How does a small protein get a grip on a surface that is both greasy and polar? The site in front of us mixes broad aromatic rings with histidines, amides and positive charges, spread over helices and loops. A partner has to cover the rings closely without leaving the polar groups stranded. Our target is a DinB-like domain-containing protein from Bacilli, possibly just one domain of it.

Here is its sequence: MNKKEMLLEECETSLAALLNRINSIPTRKRSLSIEADQRDKNFRDVLMHVCEWQAMLERWYREGMDGDLPAMPAPGYKWRDLALLNQQIWTNYQDVTLHHALKKLKLSHARVIRLIECHTNEELTTKKHFKWTKSSDLYTYFAANTFQHYRWALKACDIIALKIEKNIRMEKVK

And here is the nanobody we start from: QVQLQESGGGLVQAGGSLRLSCAASGNIKDFPEIGWYRQAPGKEREFVAAIYFNGDTSYADSVKGRFTISRDNAKNTVYLQMNSLKPEDTAVYYCASGGGLYWGQGTQVTVSS

The predicted pose of the binder on its target:
Amino acid sequence: MNKKEMLLEECETSLAALLNRINSIPTRKRSLSIEADQRDKNFRDVLMHVCEWQAMLERWYREGMDGDLPAMPAPGYKWRDLALLNQQIWTNYQDVTLHHALKKLKLSHARVIRLIECHTNEELTTKKHFKWTKSSDLYTYFAANTFQHYRWALKACDIIALKIEKNIRMEKVK
Amino acid sequence: QVQLQESGGGLVQAGGSLRLSCAASGNIKDFPEIGWYRQAPGKEREFVAAIYFNGDTSYADSVKGRFTISRDNAKNTVYLQMNSLKPEDTAVYYCASGGGLYWGQGTQVTVSS
């Protein structure tokens, strides 16, 4: 398999793994927030974080392919401001339900897959091919915001799920 | 489980150089950033430098021009080259990844005057 084919397969398998972990928690417990010293307290927080980064990727792509140099990671933010940006994203989505977050992620995933499919393996993997990706390649931007981010999300959701599972076990003992 | 292991700390004279390494047991490409933080005795942990998925870097103002972060994806390792070291750089240096999900144990850097 070439890198494009591997990218598409990794996106499919990593998204499925993430969704399966969330679905392994009973529906009545899926929206629980955990007590933890971390930004993301529940599955919705993790999913909306991934969705927003994919929205930023789509903006970079759109502006970059139109011939502009997109503001990265976002207008008004430098890469050193990443923690502040991520906290703002978290704040922005507190009213979104888990159900809606799942729908948004699936739709966002489908849009990014269509963008990947529009490029040849050579276009994706040739460094410096597009001005907006600078010294990198398009593959790196897609991979970082799909399967690599889904793997991060799976680990974040596993922490949340383990605490929910402990809560369920303690309820059963009662 | 990602484990991060720092190495390369030690004692050095002011004006000297050290290179820290952060080796990961998992795939560092699964994280949008990996970076270095430091904590001096009696002070809060502070940001030092980070490298992002696209190769972009950022630095704290206090180290800019003296420290250089780099990454070797094949070795799952991030480096911090520290030049022109000052006594105020004395701290335990931590590697961190995954938006703070994973932290190393730290490596001591001591800069004598």

Every structure and every change in binding that follows comes from computation, and none from the bench. Residues are numbered straight along each chain, not by an antibody scheme.

At the outset, the binder's CDR2 loop lies against the target's W79, R80 and Y141, while CDR1 and CDR3 meet the helix that bears W152. We compare each mutant with the best design so far, which I'll call the template.

We begin with F53V. The binder's F53, in CDR2, nestles among the target's W60, W79, Y141 and A144. What follows for predicted binding is severe impairment. The mutant has no reliable placement on the target, so there are no new contacts to read. Valine is hydrophobic but short, and probably cannot span the space that the ring fills.

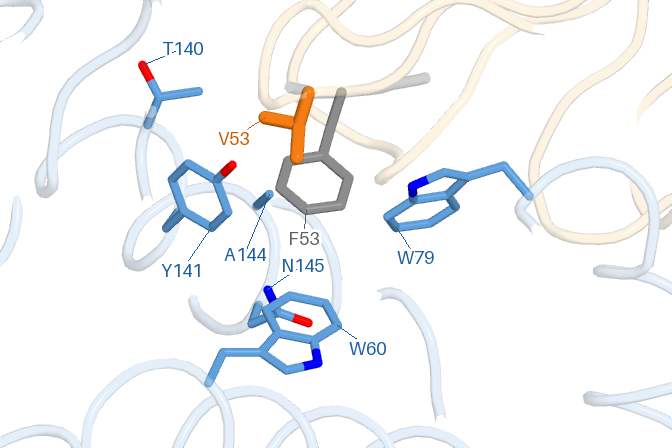
F53V beside the target's W60, W79, Y141 and A144, with the old side chain in gray, the new one in orange and target residues in blue. Here and below, any dashes link polar atoms that lie close in one sampled model; the description keeps to bonds found in a majority of the models.

Now F53L, which puts leucine in place of that same ring and its aromatic neighbors' close company. Computationally, this binder compares very unfavorably with the template, and again its position is uncertain. Leucine reaches farther than valine but has no flat face, which suggests that greasiness alone is not enough here.

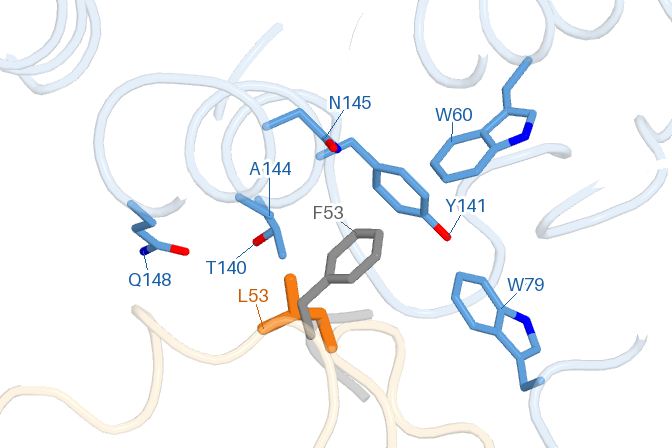
F53L with the target's W60, W79, Y141, A144 and Q148.

Next door, the binder's N54 rests on the target's Y141 and hydrogen-bonds to it. If N54D is applied, binding is predicted to go down sharply. No dependable complex emerges. Aspartate has nearly the same shape, so the likely trouble is the loss of a hydrogen-bond donor, or a negative charge pressed against an aromatic ring.

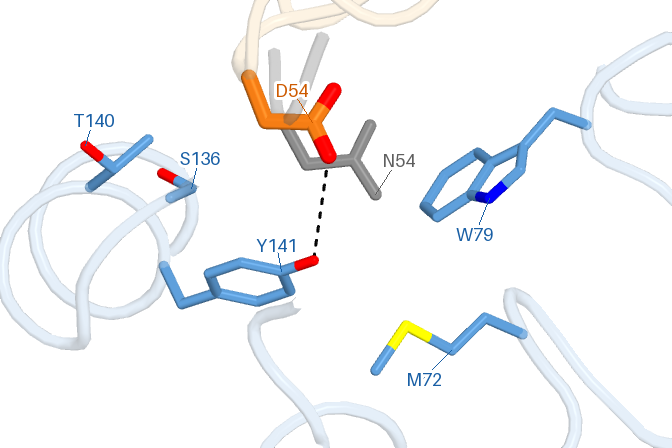
N54D near the target's M72, W79, S136, T140 and Y141.

The next mutant pairs F31I in CDR1 with G98Y in CDR3. Both old residues meet the target's W152, F31 by packing and G98 through a backbone hydrogen bond. Where these edits are made, modelled affinity plunges, and the binder finds no clear resting place. One edit removes a ring and the other adds one, and we cannot divide the blame.

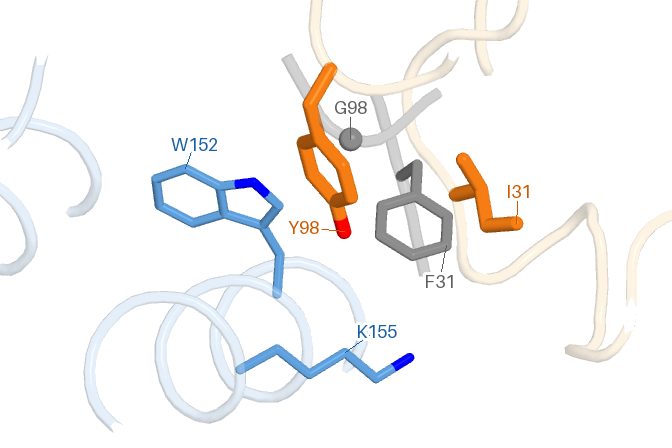
G98Y and F31I, laid onto the template's pose, by the target's W152 and K155.

Staying in CDR1, we change the binder by P32F. The proline makes no consistent contact with the target. The predicted result is enhancement, and this mutant becomes the template. The new ring packs against the target's W53, W79, L82 and A144, apparently filling a hydrophobic hollow that proline leaves empty. Its neighbors adjust: the binder's D30 shifts its packing from the target's R151 to Q148, F53 picks up T140, and E33 eases away from L82.

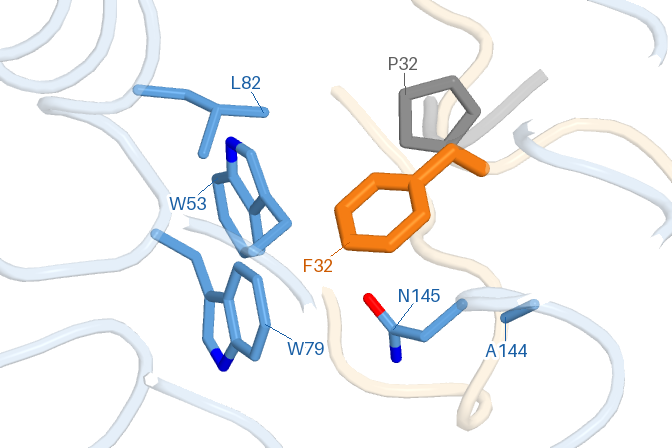
P32F among the target's W53, W79, L82, A144 and N145.

Back in CDR2, consider Y52W. The binder's Y52 lies against the target's W79 and L82 and hydrogen-bonds to the backbone of W79. In the calculation, the mutant binds far less favorably than the template. Tryptophan keeps the packing but loses the hydrogen bond, so a well-placed tyrosine hydroxyl seems to matter, though the extra bulk may also hurt.

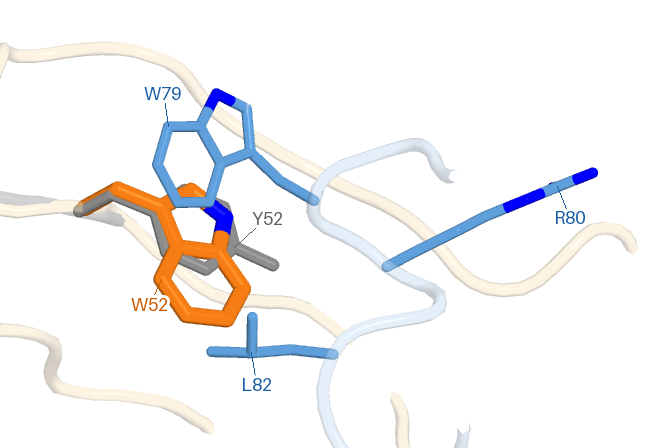
Y52W alongside the target's W79, R80 and L82.

Then comes Y59F, also in CDR2, where the binder's backbone hydrogen-bonds to the target's R80. With this edit, binding is expected to stay about flat, and we keep the template. The hydrogen bond survives, as makes sense for a bond that never uses the side chain's hydroxyl.

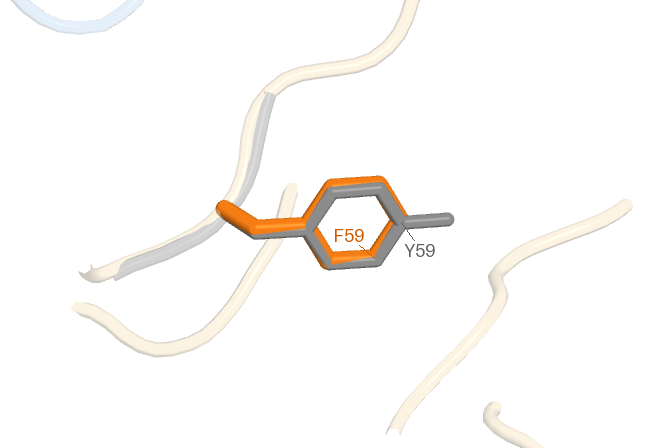
Y59F, with no target residue near enough to be drawn.

Now take D30K with Y52P. The binder's D30 packs against and hydrogen-bonds to the target's Q148 and forms a salt bridge with R151, while Y52 holds W79 and L82. With both edits made, computed affinity falls steeply, and no trustworthy arrangement is found. Lysine would bring a positive charge toward an arginine, and proline gives up both ring and hydroxyl. Either could be responsible.

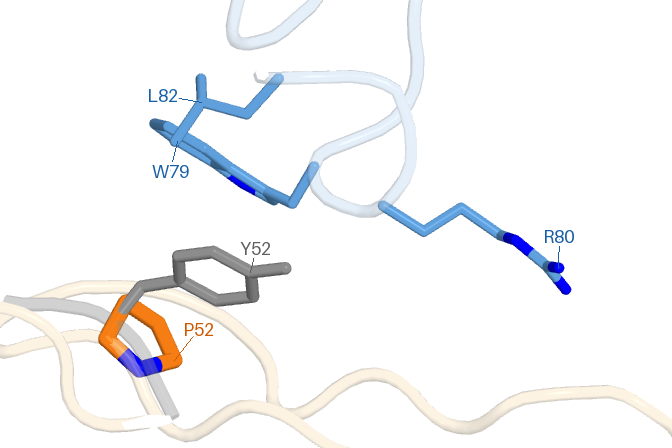
Y52P, laid onto the template's pose, near the target's W79, R80 and L82.

We next change the binder by S58I and G98M. S58, in CDR2, sits against the target's R80, and G98 makes its backbone bond to W152. What follows is a large predicted impairment, with the binder's placement left unresolved. Both edits enlarge a small residue at the interface, so crowding is plausible at either spot.

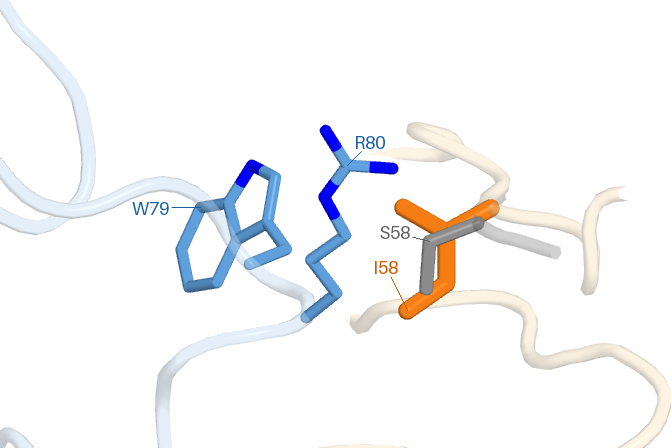
S58I next to the target's W79 and R80.

Another pair is F53I with L101M. In this template F53 touches the target's W60, W79, T140, Y141 and A144, and L101, in CDR3, touches W152 and A156. Computationally, the mutant fares much worse than the template. The binder shifts on the target. Isoleucine misses W60 and A144, the binder's Y52 loses its hydrogen bond to W79, and N54 lets go of Y141. Methionine adds the target's K155, and F32 gains N145. The losses cluster around position 53, making it the likelier culprit, though this mutant cannot prove that.

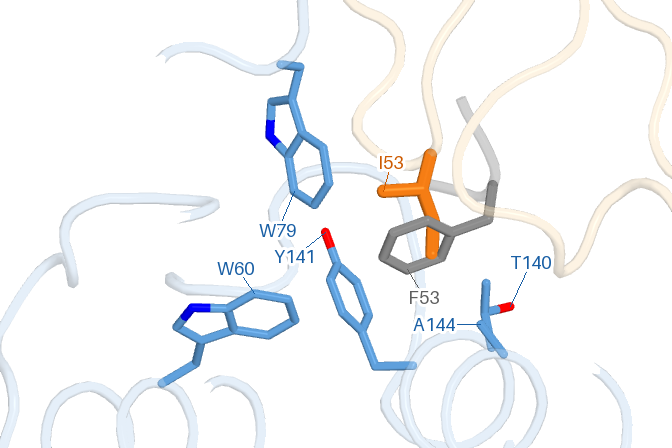
F53I with the target's W60, W79, T140, Y141 and A144.

Here is G98V on its own, at the glycine whose backbone bonds to the target's W152. If we apply it, predicted binding goes down. The hydrogen bond is gone, valine only grazes W152, and the binder's L101 loses the target's A156. Glycine probably allows a close approach or a backbone shape that side chains obstruct, which would also fit the tyrosine and methionine mutants.

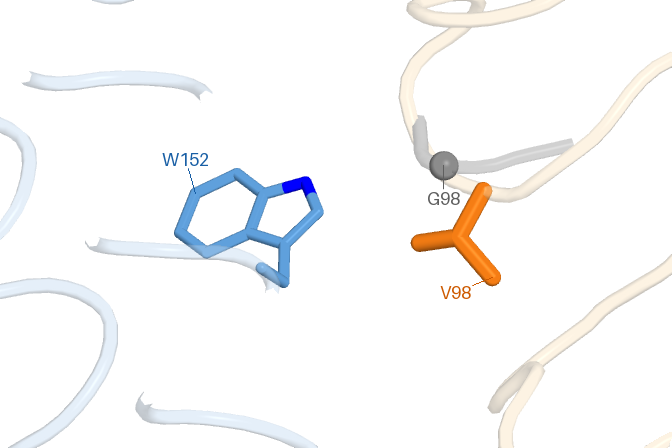
G98V beside the target's W152.

With F53W we put a larger ring in the pocket lined by the target's W60, W79, T140, Y141 and A144. Where this edit is made, modelled affinity drops a long way. Yet tryptophan touches all the same residues, and the binder's D56 even gains a salt bridge to the target's K134. The contacts do not explain the loss; perhaps the larger ring fits only with strain.

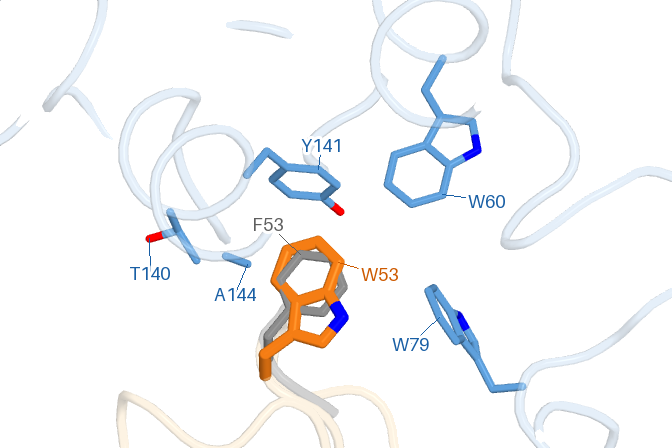
F53W amid the target's W60, W79, T140, Y141 and A144.

The binder is then changed by F53R, replacing the phenyl ring in that pocket with a long, charged chain. The predicted consequence is heavy impairment, and no convincing complex forms. Arginine's tip is flat, but burying its charge among these rings is presumably costly.

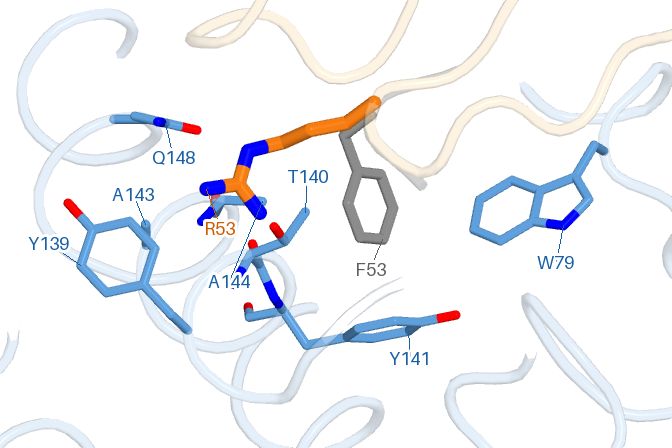
F53R, laid onto the template's pose, near the target's W79, Y139, T140, Y141 and A144.

F53N exchanges the same ring, with the same contacts, for a small neutral amide. By computation, this binder falls far short of the template, and its placement too is uncertain. Taken together, the substitutions suggest a pocket closely matched to phenylalanine in size, shape and hydrophobicity.

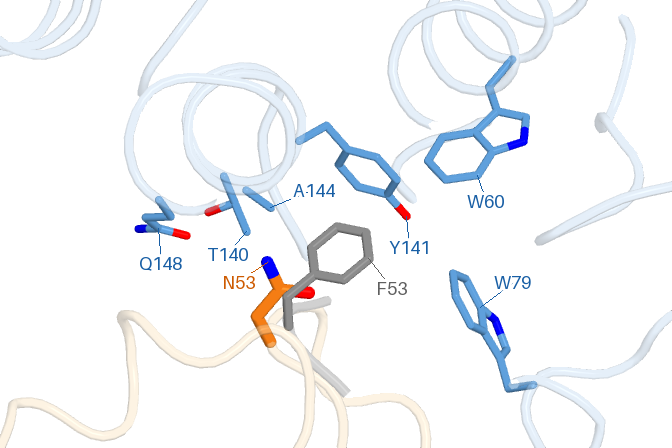
F53N with the target's W60, W79, Y141, A144 and Q148.

Now T57I in CDR2 comes with G99E in CDR3. Neither old residue has a lasting contact with the target. If both edits are applied, binding is predicted to go up, and both pass into the new template. I57 still makes no regular contact. E99, however, forms a salt bridge with the target's R39, hydrogen-bonds to H49 and N86, and packs against H49 and W152. A carboxylate suits that polar cluster, so it is the likelier source of the gain, although neither edit is tested alone.

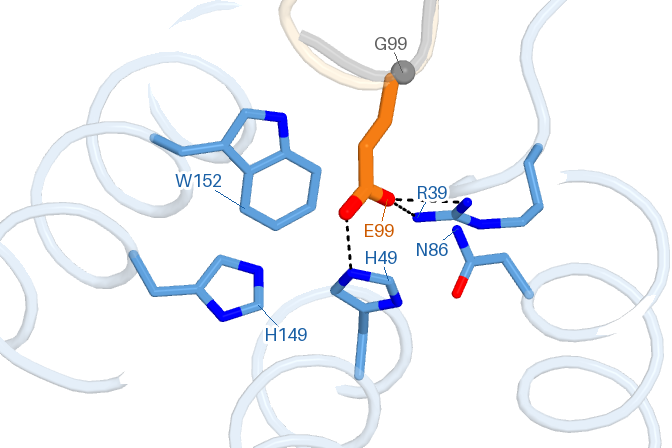
G99E among the target's R39, H49, N86, H149 and W152.

In CDR3 we then combine G98F and E99R. G98 bonds to the target's W152, and E99 engages R39, H49, N86 and W152. With these edits, expected affinity slides a long way. F98 hardly reaches W152. R99 hydrogen-bonds to the target's H149 and packs there and on W152, but abandons R39, H49 and N86. The binder's F32 also loses A144, and L101 loses A156. Charge reversal and the loss of glycine could each contribute.

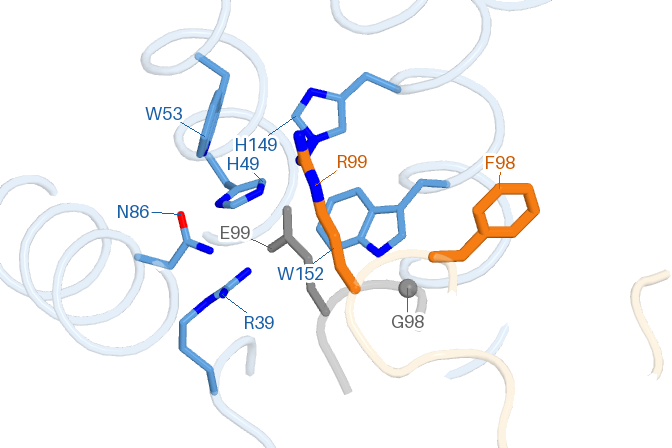
E99R and G98F with the target's R39, H49, W53, N86, H149 and W152.

Returning to CDR1, we change the binder by E33D, at a glutamate that only brushes the target's L82. What follows for predicted binding is enhancement, and the edit joins the template. Aspartate now packs against L82. The binder's F32 trades the target's W79 for H149, L101 gains I159, and E99 loses its salt bridge to R39. The charge is unchanged, so the shorter side chain may simply let the loops settle better.

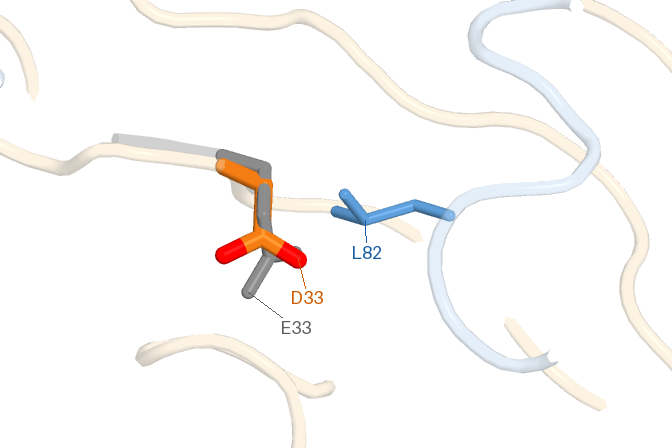
E33D beside the target's L82.

Then there is S58F, at the binder's serine that rests on the target's R80. Computationally, this mutant binds much less favorably than the template. The ring packs on the target's W79 instead, and F32 regains W79, but the binder's D56 loses both its packing and its hydrogen bond there. The added bulk seems to displace a useful neighbor, and crowding would fit the earlier isoleucine mutant too.

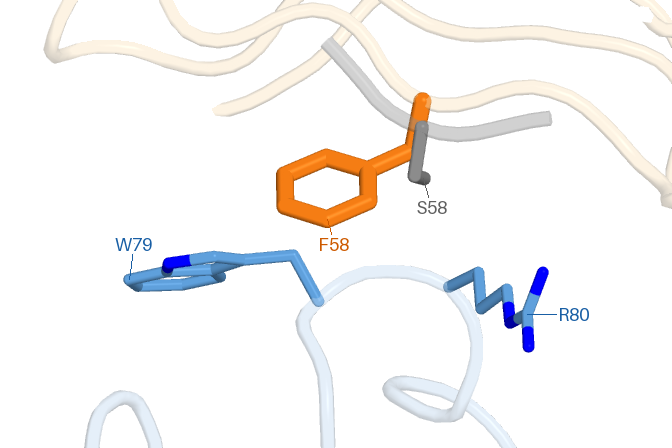
S58F near the target's W79 and R80.

The best design overall is therefore the template carrying P32F, E33D, T57I and G99E. It is predicted to bind far better than the starting nanobody, and its interface is modelled with confidence.

Its sequence is: QVQLQESGGGLVQAGGSLRLSCAASGNIKDFFDIGWYRQAPGKEREFVAAIYFNGDISYADSVKGRFTISRDNAKNTVYLQMNSLKPEDTAVYYCASGEGLYWGQGTQVTVSS

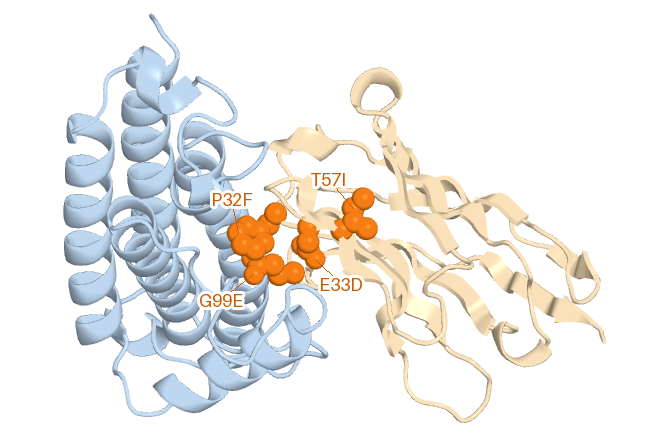
The whole final complex, with the target in pale blue, the binder in pale orange and the side chains changed from the start as orange spheres.

So what does this target want? The predictions favor phenylalanine at binder position 53, among the target's W60, W79, Y141 and A144, and another at 32, against the target's W53, A144 and H149. Around those rings they favor precise polar partners: the binder's Y52 bonding to the backbone of W79, and a neutral N54 bonding to Y141. The binder's D56 also holds W79 and pairs with K134, though it is never varied.

They favor a short acid at binder position 33, beside the target's L82, and, less certainly, glutamate at 99, hydrogen-bonded to H49, N86 and H149. The binder's L101 covers the helix from W152 to I159, and its 98 and 58 do best as glycine and serine. The hydroxyl of its Y59 appears dispensable, and I57 has no demonstrated role.

The predictions argue against replacing the binder's F53, enlarging or removing the ring of Y52, putting an acid at 54, or adding bulk at 58 or 98. Positive charge at 30 or 99 is suspect, though tested only alongside other edits. The modelled gains come from positions that begin with little or no hold on the target, while the close fits already there are best preserved.